Client: The target is a bacterial acyl-CoA hydrolase: MNDSPDPRTCLPAHRQPELRVMPMPADLNPEGNVFGGWIMSMVDIAGAIPAHRRARSRVATVAVNSFAFRQPVSVGDLVSFYAEVVATGRSSVTVDVEVYAERDLENPVVVKVTEARLTYVALDEHGRKQLVPPASPAAPERPAPPSHS

The starting antibody Fv is: VH: DVQLQESGPSLVKPSQTLSLTCSVTGDSVADGFWSWIRKFPGNRLEYMGYVADDGSLNYNPSLKSRISITRDTSKNQYYLDLNSVTTEDTATYYCANLFEGYWGQGTLVTVSA VL: DIVLTQSPATLSVTPGNSVSLSCRASQSVFYFLHWYQQKSHESPRLLIKAVSQRLSGIPSRFSGSGSGTDFTLSINSVETEDFGMYFCQQSFNLPTTFGGGTKLEIK

Computed backbone of the complex, before any changes:
Amino acid sequence: MNDSPDPRTCLPAHRQPELRVMPMPADLNPEGNVFGGWIMSMVDIAGAIPAHRRARSRVATVAVNSFAFRQPVSVGDLVSFYAEVVATGRSSVTVDVEVYAERDLENPVVVKVTEARLTYVALDEHGRKQLVPPASPAAPERPAPPSHS
Amino acid sequence: DVQLQESGPSLVKPSQTLSLTCSVTGDSVADGFWSWIRKFPGNRLEYMGYVADDGSLNYNPSLKSRISITRDTSKNQYYLDLNSVTTEDTATYYCANLFEGYWGQGTLVTVSA
Amino acid sequence: DIVLTQSPATLSVTPGNSVSLSCRASQSVFYFLHWYQQKSHESPRLLIKAVSQRLSGIPSRFSGSGSGTDFTLSINSVETEDFGMYFCQQSFNLPTTFGGGTKLEIK
């Protein structure tokens, strides 16, 4: 009796991933699974990309608002990281990150590995916080997607 | 120089609302993350909640519907309201910006009949 | 909630000697682990962010290490101004949580 929904899904339609990588052998634990620290680092990098674009400056992570591991990542997985800005403050940018693994490339199965929400602060050239510029009219912010809804 | 200073009553009766003010100089409460932390007798620190630069709030679930954090950017202040206090709420209350590492001096609030 | 367990609760040391303070998390907090010092009648002072990043003005005798669930604050050649309470804090999951503290005192 399975209490969990089927983990299989599809990659987000009409979105480009910020990162698409295969783990290296050095990224594996002794059991052949990817270390959670690797995924966390890649999530942080992936989230920083749209945050940097939105802030038009360097950014630093100020908060991990939520982070959920859904499925492990295995040797041979192709891992894709999708990130989008879901809110801005005067000096902060909040980003949702979704992580998918594609396994068995002959008969591809896609699973959602991780979902996270991170907040970044915009930095000036001296490393101090600064204001985020106004949003471009051509690139409005999107609302946060529901996690399991 | 950034300075945070707590103000408010030092004695509150059970069932009343504890209300504190944090006054900030040298930085703007409209930017960054502004928290309330309390330290119980016996040196246990508890995060209570924050207000962020976009006005969003985060509260410790242990405080649920008893806590309210608000701000007034024109006065450069933010506030704590803790409803229905009991003697177990006796603590030193700090305002803080945890990311930057700024803390107020703390104010002892005693809850007693 | 993520529980941070600090040990030992009290650590007695002669100035000039080195010490290590332990913080263990109930689940991985990755590198979102921070260290504070609090002396008597003072506010907490942030020493180290993200495991090992010393803040400006913090003496080089303080260093942090660890990852995941096990973290260490090291003080090489303890000086008399170093005595007081030390706390760890995790910022990986909300609510952010603090350890119970280690009291560093003169032997």

Where does it sit?

Consultant: Across target strands bearing V62, V64 and V121, between a helix carrying M40 and D44 and loops carrying R90 and K129. VH meets the loops, VL meets the helix, and both lay phenylalanines on the strands. All structures and binding effects here are computed from modelled interfaces, not measured. Numbering is sequential along each chain, and residues without a VH or VL label are the target's.

Client: What does the mutant with VH G32K and VH F99A do?

Consultant: It is predicted to bind far more weakly than the starting design, with no reliable placement. VH G32, in CDR-H1, lies beside S91 and K129, while VH F99, in CDR-H3, covers V62 and V121. Lysine may crowd or repel K129, and alanine removes a hydrophobic ring. Either could be responsible.

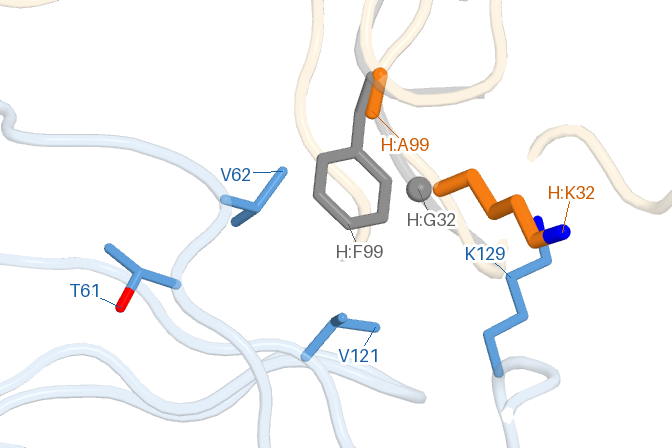
VH G32K and F99A overlaid on the earlier pose near target V62, V121 and K129, with old side chains gray, new ones orange and target residues blue. In every panel, a dashed line is a polar contact in that particular model; the discussion ignores those that don't recur across predictions.

Client: And VH G32A alone?

Consultant: This mutant is predicted to bind more tightly and becomes the template, the best design so far. Where glycine only grazes S91 and K129, alanine rests against K129. VH D31 gains a backbone hydrogen bond to S91, VH F33 reaches S92, and VH F99 reaches A60. The methyl probably fills a small gap and steadies the loop.

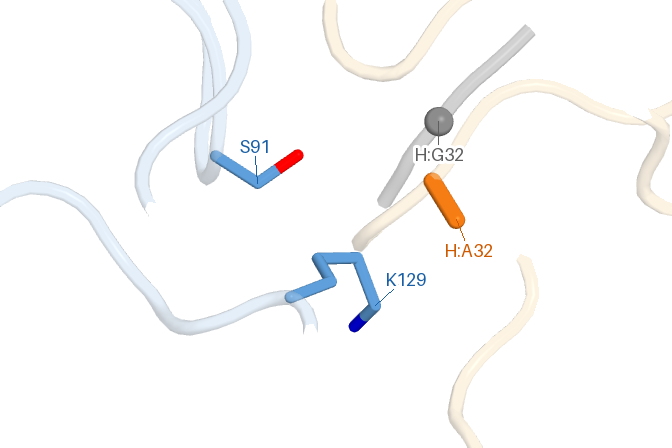
VH G32A beside target S91 and K129.

Client: What about VH D54E with VL F92I?

Consultant: The pair is predicted to bind more weakly, so the template stays. The longer glutamate in CDR-H2 makes fuller contact with G89. In CDR-L3, however, VL F92 touches M40 and V64, and isoleucine keeps only M40. Reduced hydrophobic coverage may outweigh the gain, though the mutations aren't separated.

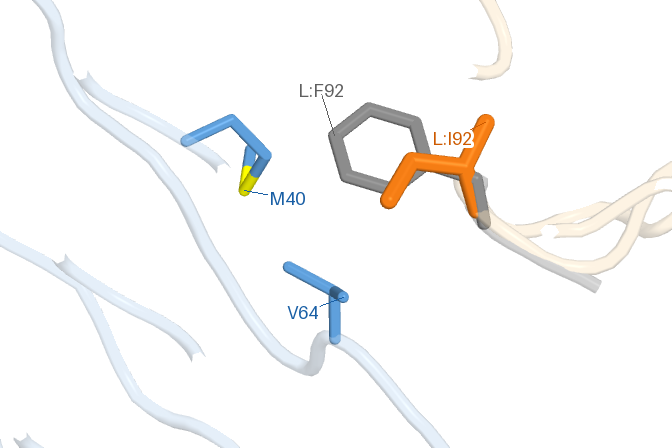
VL F92I with target M40 and V64.

Client: How does VL F30G with VL Q53E fare?

Consultant: It is predicted to bind more tightly, and both mutations enter the template. VL F30, in CDR-L1, leans on M40 and S41; glycine merely brushes G37 and M40, while neighbouring VL Y31 gains contact with S41. VL 53, in CDR-L2, has no lasting contact either way. Less bulk may let the loop settle against the helix, but neither mutation can be credited alone.

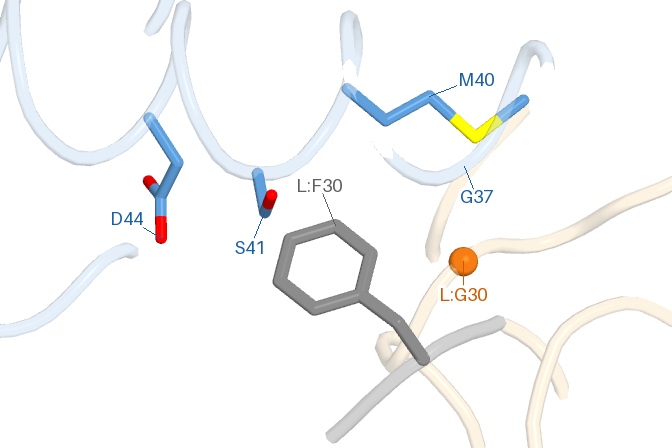
VL F30G near target G37, M40 and S41.

Client: What if VH A32G restores the glycine?

Consultant: That mutant is predicted to bind far more weakly than the template. Contact with K129 fades, and VH D31 loses its hydrogen bond to S91 and its contact with L131. New contacts from VH A30 and VH D31 to R90 apparently don't compensate. Alanine stays.

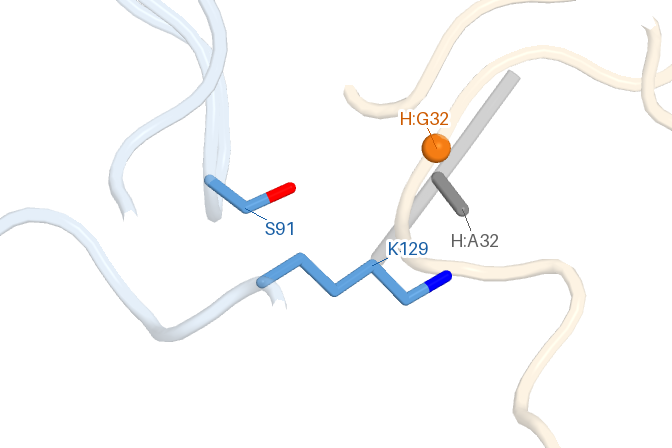
VH A32G beside target S91 and K129.

Client: And VH A32G together with VH S56G?

Consultant: Again it is predicted to bind far more weakly, and is dropped. The same contacts with K129, S91 and L131 suffer, and VH F99 leaves L123. VH 56, in CDR-H2, holds no contact as serine or glycine, so the missing methyl probably explains the loss.

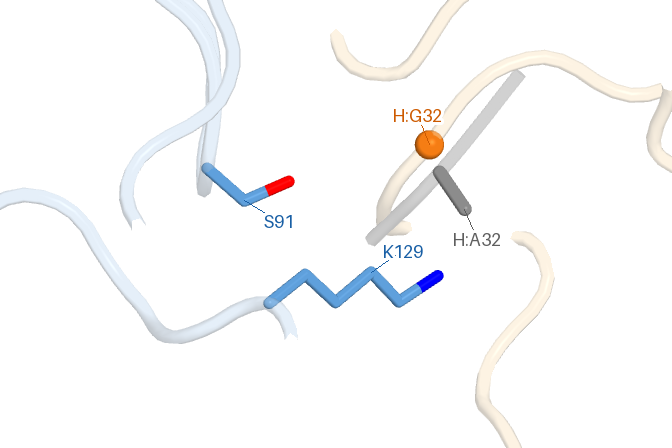
VH A32G in the double mutant, with target S91 and K129.

Client: What follows from VH E100Y with VL Y31L?

Consultant: The template stands, as this pair is predicted to bind far more weakly. VH E100 lies against K129; tyrosine there hydrogen-bonds to the backbone of G127 and K129, but removes a negative charge, and VH D31 loses its backbone bond to K129. VL Y31 contacts S41 and hydrogen-bonds to D44, whereas leucine has no hydroxyl and scarcely reaches S41. Both changes may contribute.

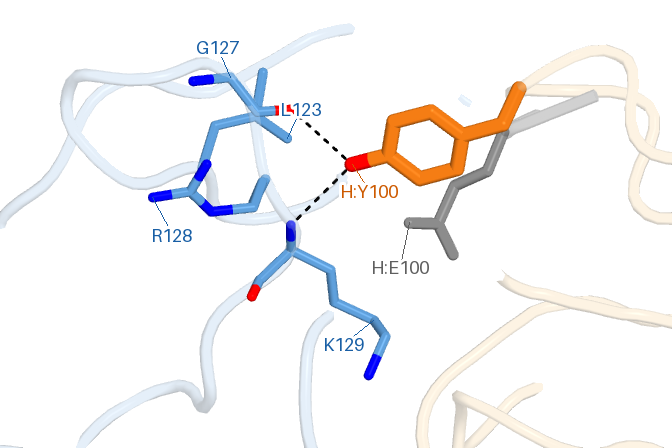
VH E100Y near target G127, R128 and K129.

Client: And VH F33V with VH Y102L?

Consultant: The mutant is predicted to bind far more weakly, has no dependable pose, and isn't kept. In the template, VH F33 covers V62 and T119, while VH Y102, in CDR-H3, makes no persistent contact. Valine may be too short to replace that ring.

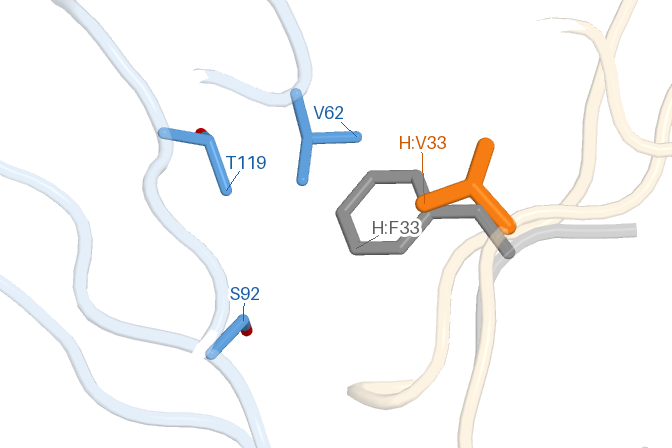
VH F33V with target V62, S92 and T119.

Client: What happens with VH D31Y and VL V29F?

Consultant: They are predicted to bind far more weakly, leaving the template unchanged. Tyrosine keeps the S91 backbone bond and touches R90 and L131, but gives up aspartate's salt bridge to R90 and backbone bond to K129. VH F33 also leaves T119. VL 29 remains marginal to the helix. VH E100 gains a salt bridge to K129 and VL S28 bonds to the G37 backbone, apparently not enough to offset the losses.

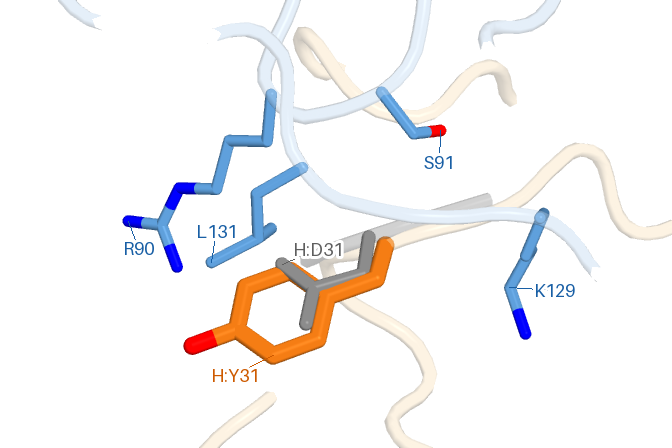
VH D31Y among target R90, S91, K129 and L131.

Client: How about VL N93G with VL L94N?

Consultant: This mutant is predicted to bind more tightly and becomes the template. VL 93 has no stable contact before or after, VL 94 loses its faint touch on V64 and N65, and VH F33 leaves T119. The contacts don't explain the gain; a more comfortable CDR-L3 conformation is one possibility.

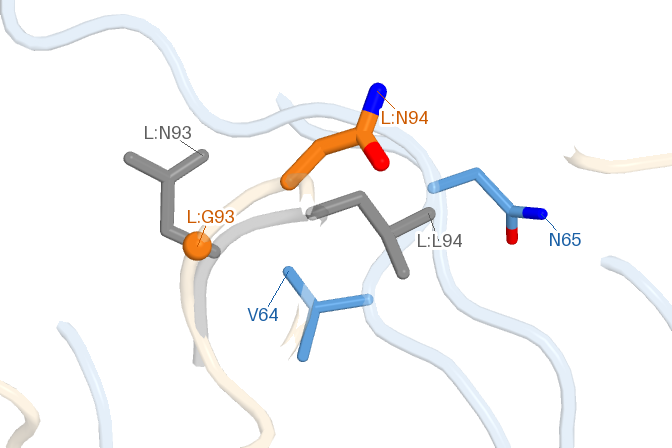
VL N93G and L94N near target V64 and N65.

Client: And VH D54L with VL Y31D?

Consultant: It is predicted to bind far more weakly and is set aside. Leucine makes fuller contact with G89, but VL D31 loses tyrosine's hydrogen bond to D44 and hardly meets S41. The pose shifts, and VL F92 leaves F69. Aspartate may also repel D44. Both mutants lacking VL Y31 fare poorly, although each carries another mutation.

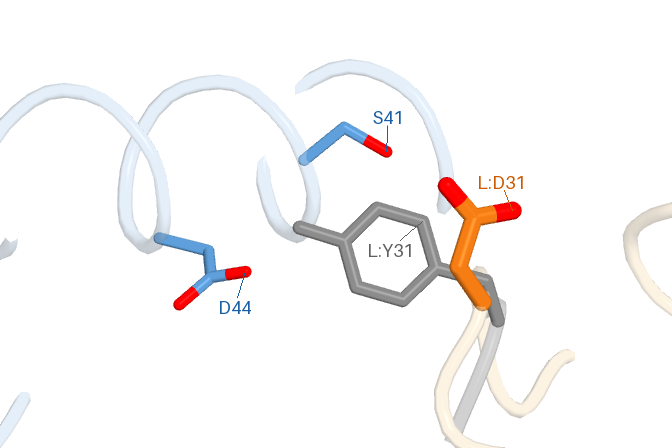
VL Y31D with target S41 and D44.

Client: What does VH Y102L do by itself?

Consultant: It is predicted to bind about as tightly as the template, which stays. Neither side chain engages the target consistently. That points to VH F33V as the likely cause of the earlier pair's loss.

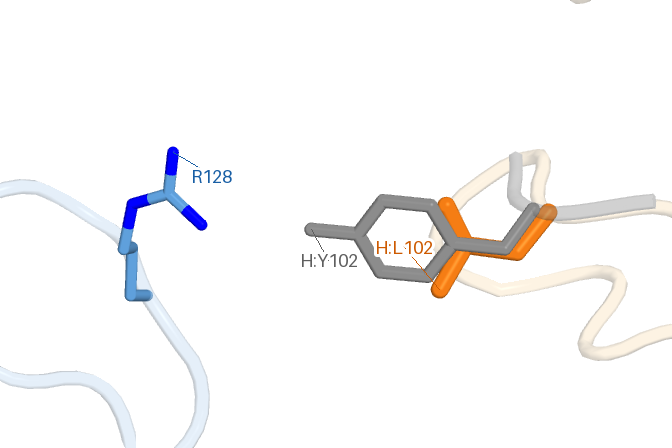
VH Y102L with target R128.

Client: And VH A30E?

Consultant: Predicted binding is essentially unchanged, so it isn't adopted. Alanine skims R90 and glutamate lies against it, but no salt bridge appears. Opposite charges in proximity evidently need not help.

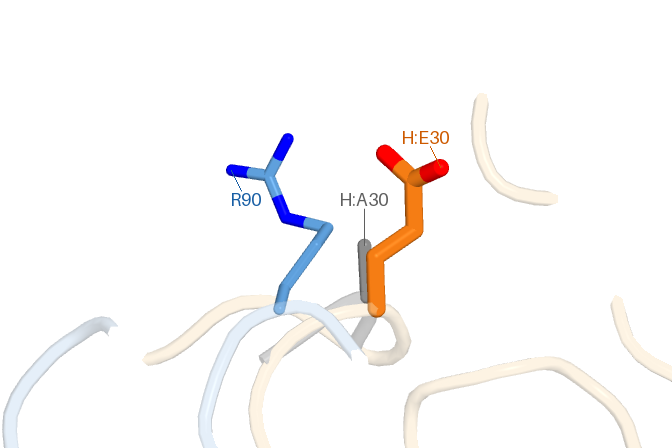
VH A30E beside target R90.

Client: What about VH Y50F with VL S91N?

Consultant: The pair is predicted to bind about equally well, and the template remains. VH 50, in CDR-H2, loses its light contact with A63 and N65. VL 91, in CDR-L3, grazes V64 and now V62 too. Both positions seem peripheral.

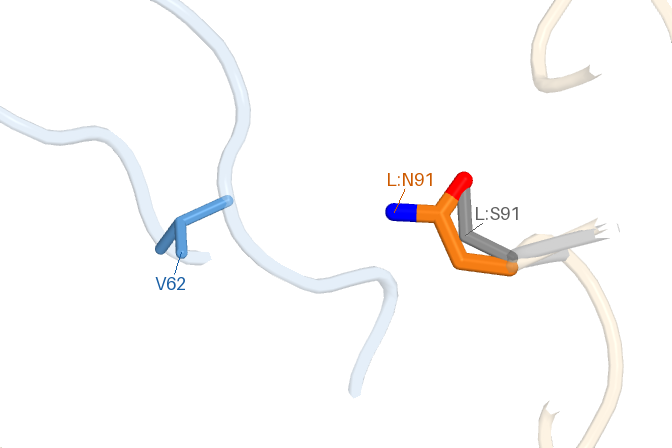
VL S91N near target V62.

Client: Which design comes out best?

Consultant: The one carrying VH G32A and VL F30G, Q53E, N93G and L94N. Its modelled interface is confident, and it is predicted to bind far more tightly than the start: VH: DVQLQESGPSLVKPSQTLSLTCSVTGDSVADAFWSWIRKFPGNRLEYMGYVADDGSLNYNPSLKSRISITRDTSKNQYYLDLNSVTTEDTATYYCANLFEGYWGQGTLVTVSA VL: DIVLTQSPATLSVTPGNSVSLSCRASQSVGYFLHWYQQKSHESPRLLIKAVSERLSGIPSRFSGSGSGTDFTLSINSVETEDFGMYFCQQSFGNPTTFGGGTKLEIK

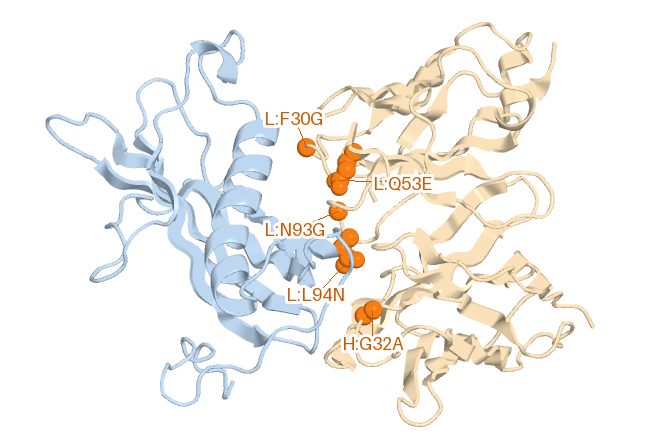
The final complex, with target pale blue, binder pale orange and side chains that differ from the start as orange spheres.

Client: So what does this target want?

Consultant: The predictions favor aromatic rings over its hydrophobic strands: VH F33 and F99 around V62, and VL F32 and F92 around V64. At the loops, they favor aspartates, with VH D27 pairing with K129, VH D31 pairing with R90, and VH D53 hydrogen-bonding to the R90–S92 backbone, though VH D27, VH D53 and VL F32 are never varied. Alanine at VH 32, against K129, is the best-isolated preference. At the helix, they favor VL Y31 donating a hydrogen bond to D44, with no need for bulk at VL 30.

Avoid glycine at VH 32. On the evidence of paired mutations, also avoid lysine there, shrinking the rings at VH 33, VH 99 or VL 92, removing the charge at VH 31, and putting leucine or aspartate at VL 31.